# Designing a minibinder against UPF0223 protein DD902_04880

The target is UPF0223 protein DD902_04880, from Staphylococcaceae.

Target sequence: MEYTYPIDVDWSQEEMVAVVSFFNAIESYYESQIERDTLMTRYREFKQVVPGKADEKNLFNDFKKQSGYDSYQVIQEAKQHPDQKTLKNS

Starting binder: MEEIFKEFEELIEEAAKEGKLSVQQAIVLLILVYALAELALEKFSEEETIEILREMLDEMKELVKSGASASQILNAVIEYVEEVKKAQ

Computed backbone of the complex, before any changes:
């Protein structure tokens, strides 16, 4: 299925890599699995690019519209289960 | 270096023409490939970097041939980027 990432053309190469790497971790959660530490590291790097909650919400909503994947729920699950090494959609 | 980037561009363009990648996904993949090369050159020789890129290109060719999704192809490139970041 074709969909697009919610990217901003004004981002630097490093910023775009960080944001895409984060959304790829969300994809992995739904399509296979993702290590919690990897997801949370990519989320922290994503937050360096997108520090504002309103901007984050807009990007999460845009990605959910495109992919069907709920980035907010995945991050909340990761935070609520600090003992889980691997996360996946059940 | 110019030759291997041309091979990446041709592979990605062909996959996009076949509908396996959106235009944006193809652009993102190329950015990731260039980012990988830049990071690798900070830590390795040009010869070693070409070897890393050749290995990744071969893997991408197999993924495209086997019908992997865009997210799987992106994941493979991101894993190479992360391995280079970890290298001592």
């Amino acid at each position: 299925m074709e969909y697009t990432y919610p990217i901003d053309v004004d981002w630097s190469q490093e910023e775009m890599v960080a944001v895409v790497s984060f959304f790829n971790a969300i994809e992995s959660y739904y399509e296979s699995q993702i290590e919690r530490d990897t997801l949370m590291t990519r989320y922290r790097e994503f937050k360096q690019v997108v520090p504002g909650k309103a901007d984050e919400k807009n990007l999460f909503n845009d990605f959910k519209k495109q992919s069907g994947y709920d980035s907010y729920q995945v991050i909340q699950e990761a935070k609520q289960h600090p003992d889980q090494k691997t996360l996946k959609n059940s | 270096m110019e030759e291997i980037f041309k091979e990446f561009e041709e592979l990605i363009e062909e996959a996009a023409k076949e509908g396996k990648l959106s235009v944006q996904q193809a652009i993102v993949l190329l950015i990731l490939v260039y980012a990988l090369a830049e990071l690798a050159l900070e830590k390795f020789s040009e010869e070693e970097t070409i070897e890393i890129l050749r290995e990744m290109l071969d893997e991408m060719k197999e993924l495209v041939k086997s019908g992997a999704s865009a997210s799987q192809i992106l994941n493979a490139v991101i894993e190479y980027v992360e391995e280079v970041k970890k290298a001592q």

All structures and outcomes described here are computed, not measured.

1. The first candidate changes binder Ile31 to Ser and Lys85 to Asp. Ile31, on helix 2, rests against target Met16, while Lys85, on helix 4, grazes target Glu45. Computed binding goes down sharply from the starting design. Ser31 only brushes target Gln13 and Met16, and Asp85 has no lasting contact. Lost hydrophobic packing is a plausible cause, though either change could contribute.

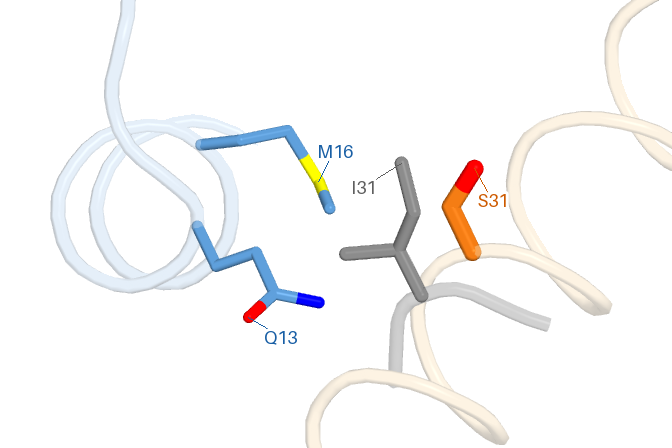
Binder Ile31 to Ser, with the old side chain gray, the new one orange, and target Gln13 and Met16 blue. Each close-up shows one of several predicted models, with close polar atoms joined by dashes; the text goes by what most predictions agree on, which may be fewer bonds.

2. Binder Ile78 to Thr alters a helix 4 residue that lies against target Ser21 and Asn24. The candidate ranks far lower than the start. No reliable bound arrangement emerges, which suggests that a smaller, polar side chain suits this spot poorly.

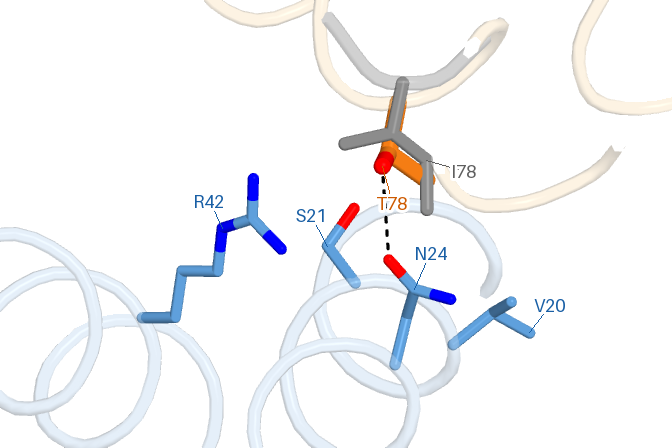
Binder Ile78 to Thr, with target Val20, Ser21, Asn24 and Arg42.

3. Binder Val28 to Ile now accompanies Ile78 to Thr. Val28, on helix 2, touches target Val20, and Ile78 meets target Ser21 and Asn24. This is a far poorer predicted binder than the start. Its placement is again uncertain, so the larger residue at 28 apparently cannot offset the threonine.

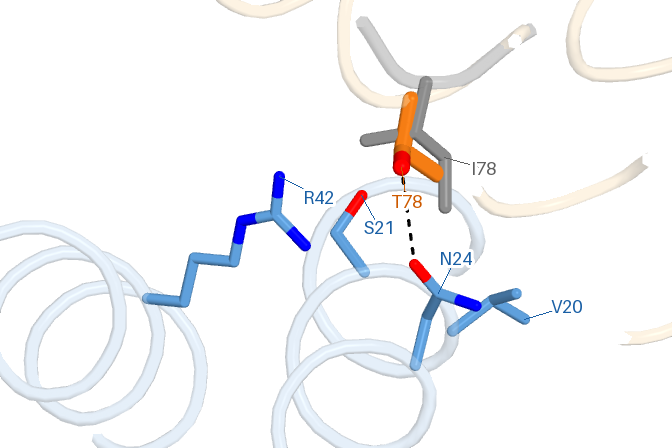
Target Val20, Ser21, Asn24 and Arg42 around the binder change Ile78 to Thr.

4. The next changes are binder Ser22 to Glu and Val28 to Trp. Ser22, in a loop, skims target Tyr3, and Val28 sits against target Val20. The pair is predicted to destabilize the complex greatly. Trp28 reaches target Tyr5, Ile7, Met16 and Val20, but binder Gln24 loses its packing and backbone hydrogen bond with target Tyr5. Glu22 lies against the similarly charged target Glu2. Crowding and repulsion may both contribute.

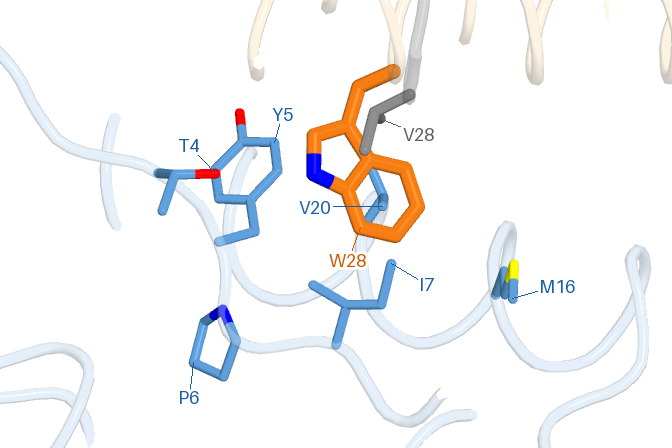
Binder Val28 to Trp, with target residues including Tyr5, Ile7, Met16 and Val20.

5. Binder Gln25 to Arg replaces a helix 2 residue in faint contact with target Tyr3 and Tyr5. The candidate ranks higher than the start and becomes the running best. Arg25 lies against target Tyr3, hydrogen-bonds to it and forms a salt bridge with target Glu27. Its length and positive charge probably let it use an acidic partner that glutamine leaves unengaged.

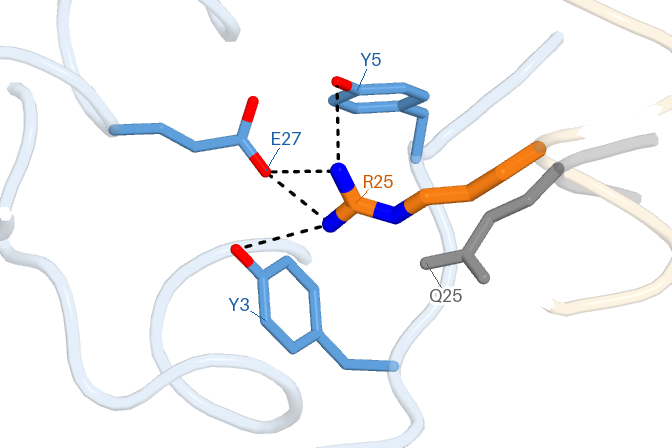
Binder Gln25 to Arg, with target Tyr3, Tyr5 and Glu27.

6. This candidate combines binder Gln24 to Ile and Arg25 to Asn. Gln24, on helix 2, contacts target Thr4 and Tyr5 and hydrogen-bonds to the latter's backbone, while Arg25 engages target Tyr3 and Glu27. It ranks far worse than the running best. Ile24 keeps only target Thr4, and its side chain cannot hydrogen-bond. Asn25 bonds to target Glu2 and the Tyr3 backbone and touches Tyr5, but these gains seem not to repay the lost salt bridge and Tyr5 bond.

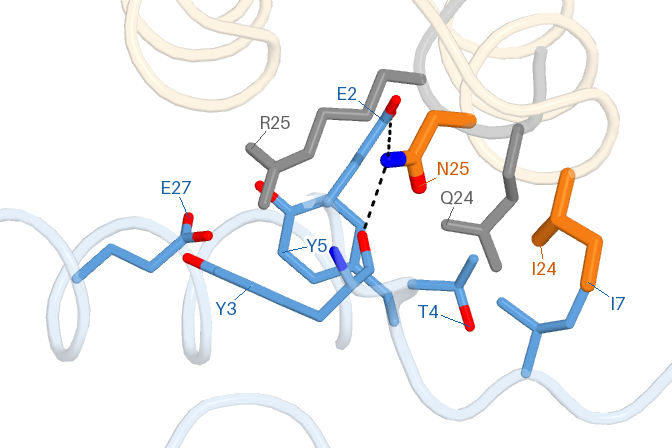
Binder Arg25 to Asn and Gln24 to Ile, with target Glu2, Tyr3, Thr4, Tyr5, Ile7 and Glu27.

7. Binder Ile31 to Phe comes with Ile78 to Val. The first isoleucine touches target Met16, and the second target Ser21 and Asn24. Computed binding goes down. Phe31 meets target Gln13 and Met16, and Val78 retains target Ser21. Elsewhere, binder Gln24 loses target Tyr5 and binder Leu32 loses target Val17. The bulky ring may shift the binder, although neither change is tested alone.

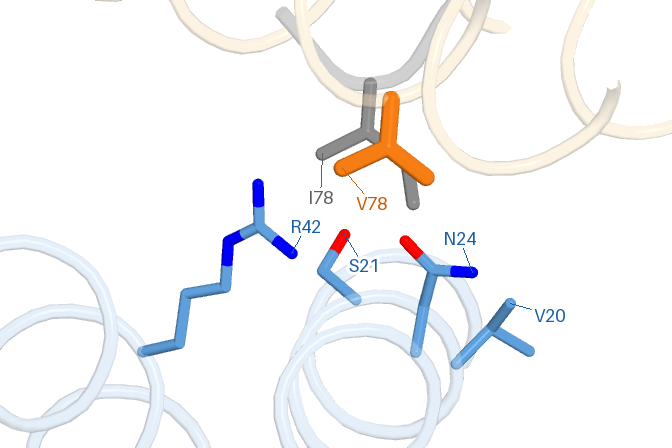
Binder Ile78 to Val, with target Val20, Ser21, Asn24 and Arg42.

8. Binder Glu38 to Asn changes a helix 2 residue that hydrogen-bonds to target Gln13. The ranking is essentially unchanged, and the running best keeps Glu38. Asn38 bonds to the same partner, so the negative charge appears dispensable.

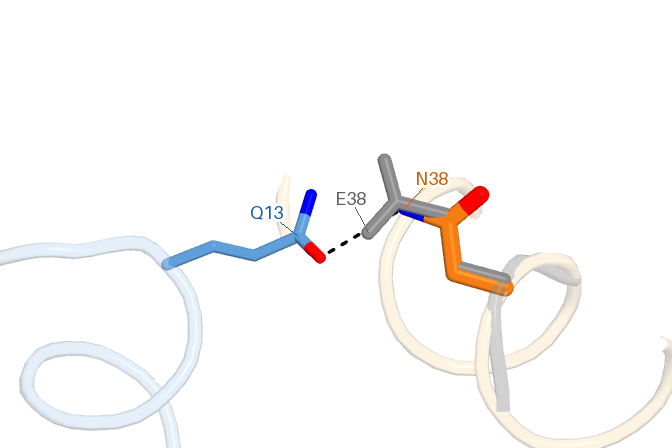
Binder Glu38 to Asn beside target Gln13.

9. On helix 4, binder Ser71 to Glu joins Leu74 to Ser. Ser71 touches target Glu27 and hydrogen-bonds to target Glu31 and, through its backbone, target Asn24. Leu74 leans on target Tyr5. The result is a much poorer predicted binder. Glu71 gains a bond to target Ser28 but brings negative charge near target Glu31, while Ser74 hardly reaches Tyr5. Binder Gln24 and Arg25 also lose hydrogen bonds. Repulsion and lost nonpolar packing are both likely costs.

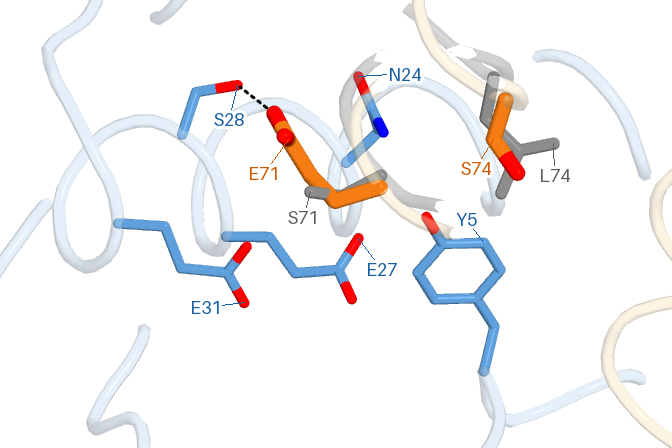
Binder Ser71 to Glu and Leu74 to Ser, with target Tyr5, Asn24, Glu27, Ser28 and Glu31.

10. Binder Arg25 to Gln is paired with Val33 to Thr. Arg25 holds target Tyr3 and Glu27, whereas Val33, also on helix 2, has no persistent target contact. The candidate ranks far lower. Gln25 merely grazes target Met1 and Tyr3, and Thr33 stays out of the interface. Losing the arginine probably matters, as candidate 5 suggests, but the contacts cannot show what Thr33 contributes.

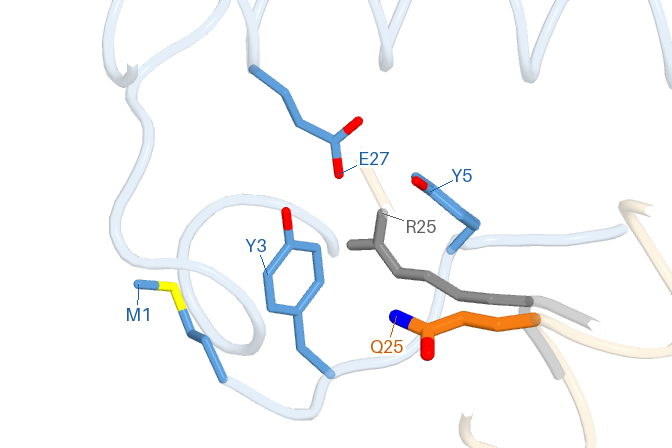
Binder Arg25 to Gln, with target Met1, Tyr3, Tyr5 and Glu27.

11. Binder Arg25 to Ile is a single change to the residue that engages target Tyr3 and Glu27. It is predicted to destabilize the complex. Ile25 settles against target Tyr5, but nonpolar contact apparently cannot replace arginine's hydrogen bond and salt bridge.

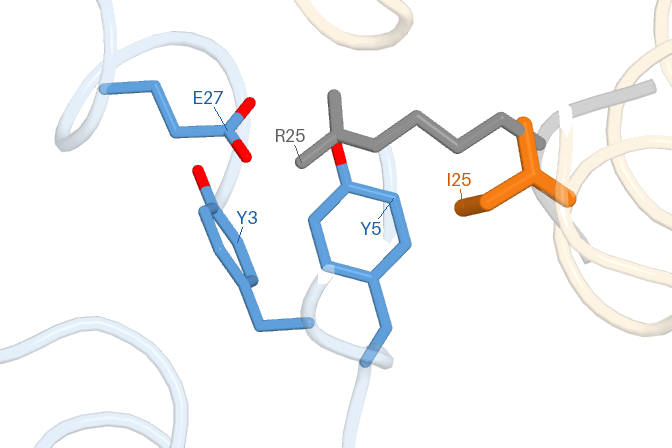
Binder Arg25 to Ile, with target Tyr3, Tyr5 and Glu27.

12. Next come binder Gln24 to Ile and Glu38 to Ala. Gln24 contacts target Thr4 and Tyr5, and Glu38 bonds to target Gln13. Computed binding goes down steeply. Ile24 touches only Thr4, giving up the Tyr5 backbone bond, and Ala38 scarcely reaches Gln13. Both candidates carrying Ile24 fare badly, which points to that backbone bond, though each includes a second change.

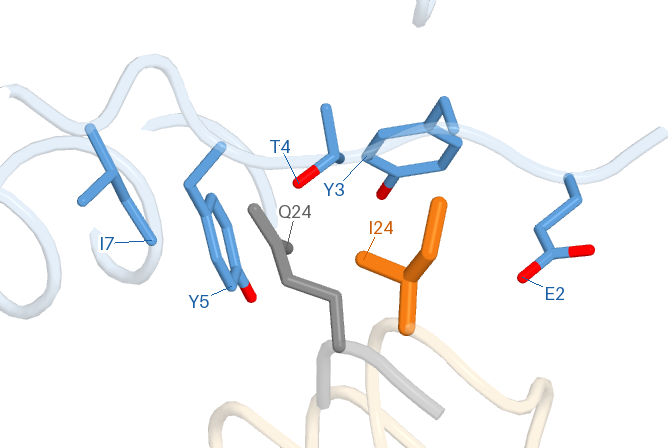
Binder Gln24 to Ile, with target Glu2, Tyr3, Thr4, Tyr5 and Ile7.

13. Binder Leu32 to Met accompanies Ile78 to His. Leu32, on helix 2, rests on target Val17, and Ile78 on target Ser21 and Asn24. This candidate ranks far worse. With no dependable model of the complex, its contacts cannot be read. Histidine, polar like the earlier threonine, may be unwelcome at 78, but Met32 could share the blame.

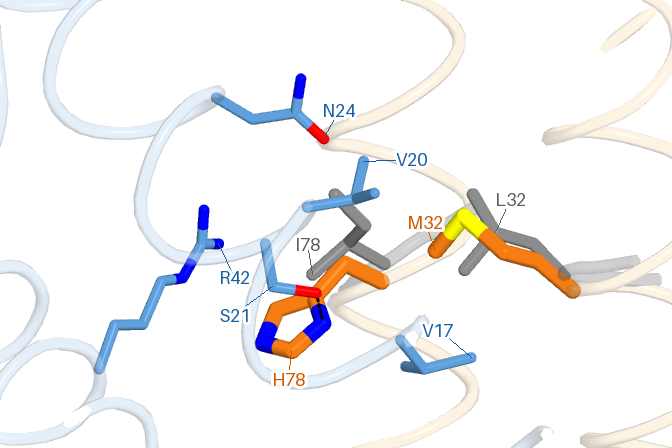
Binder Ile78 to His and Leu32 to Met, with target Val17, Val20, Ser21, Asn24 and Arg42.

14. The same binder positions now receive Leu32 to Phe and Ile78 to Val. Leu32 starts against target Val17, and Ile78 against target Ser21 and Asn24. The pair is predicted to stabilize the complex, and both changes enter the running best. Phe32 spans target Val17 and Val20, while binder Val28 gives up Val20. Val78 makes only light contact, and binder Leu74 and Asn75 pick up target Asn24. Broader coverage of the two target valines plausibly helps, though the ring's effect is not isolated.

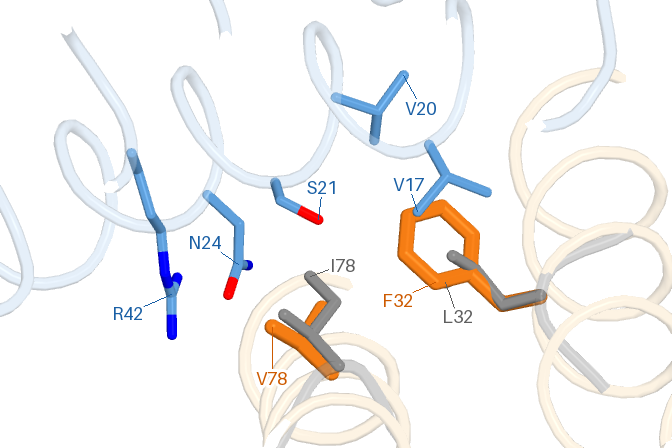
Binder Ile78 to Val and Leu32 to Phe, with target Val17, Val20, Ser21, Asn24 and Arg42.

15. Binder Phe32 to Val is combined with Asn75 to His. Phe32 covers target Val17 and Val20, and Asn75, on helix 4, hydrogen-bonds to target Asn24. The candidate ranks lower than the running best. Val32 only skims the two valines, and His75 brushes target Asn24 and Ser28 without that bond. Either loss could explain the drop.

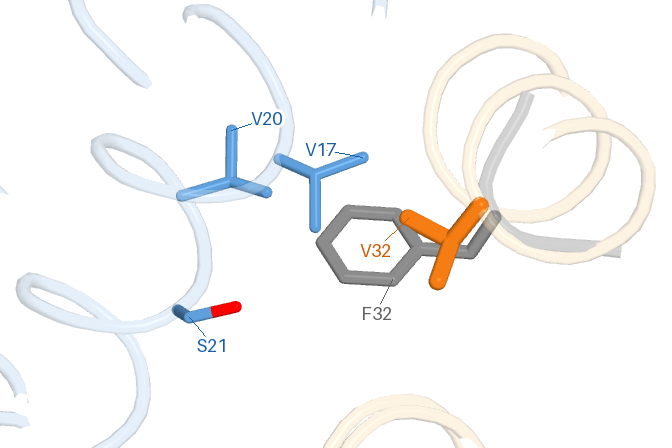
Binder Phe32 to Val, with target Val17, Val20 and Ser21.

16. Binder Ser22 to Asn comes with Ala35 to Val. Ser22 lightly touches target Glu2, and Ala35, on helix 2, meets target Gln13. Computed binding goes up, and both changes are kept. Asn22 hydrogen-bonds to the backbone of target Tyr3, and Val35 reaches target Val17 as well as Gln13. Together these gains seem to outweigh the loss of the bond between binder Glu38 and target Gln13.

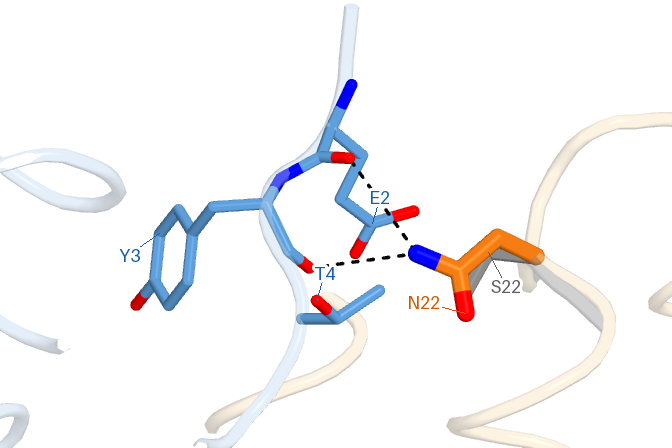
Binder Ser22 to Asn, with target Glu2, Tyr3 and Thr4.

The best design overall is candidate 16, which carries Ser22 to Asn, Gln25 to Arg, Leu32 to Phe, Ala35 to Val and Ile78 to Val. It ranks far higher than the start, and its interface is predicted with confidence.

Final binder: MEEIFKEFEELIEEAAKEGKLNVQRAIVLLIFVYVLAELALEKFSEEETIEILREMLDEMKELVKSGASASQILNAVVEYVEEVKKAQ

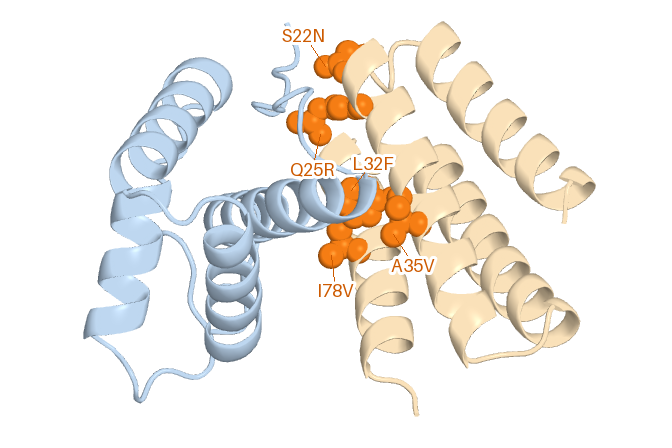
The whole final complex, with the target pale blue, the binder pale orange, and side chains that differ from the start as orange spheres.

Against this target, the predictions favor a binder that grips the N-terminal loop with polar side chains. Binder Gln24 and Asn22 bond to that loop's backbone, and Arg25, the one improvement shown by a single change, also pairs with target Glu2 and Glu27. Over target Met16, Val17 and Val20, they favor well-fitted hydrophobic binder residues: Val28, Ile31, an aromatic ring at 32 and Val35.

On binder helix 4, the favored pattern is a small hydrogen-bonding Ser71, Leu74 against target Tyr5, and nonpolar Ile or Val at 78. Binder Glu82 and Lys85 add modelled salt bridges to target Arg42 and Glu45, while binder position 38 seems not to need a charge.

The predictions argue against a polar residue at binder position 78 and against replacing Arg25. Less certainly, because the changes come in pairs, they disfavor removing the binder's Gln24 amide, placing large rings at 28 or 31, shrinking 31, 32 or 74, and putting acidic side chains beside target Glu2 or Glu31.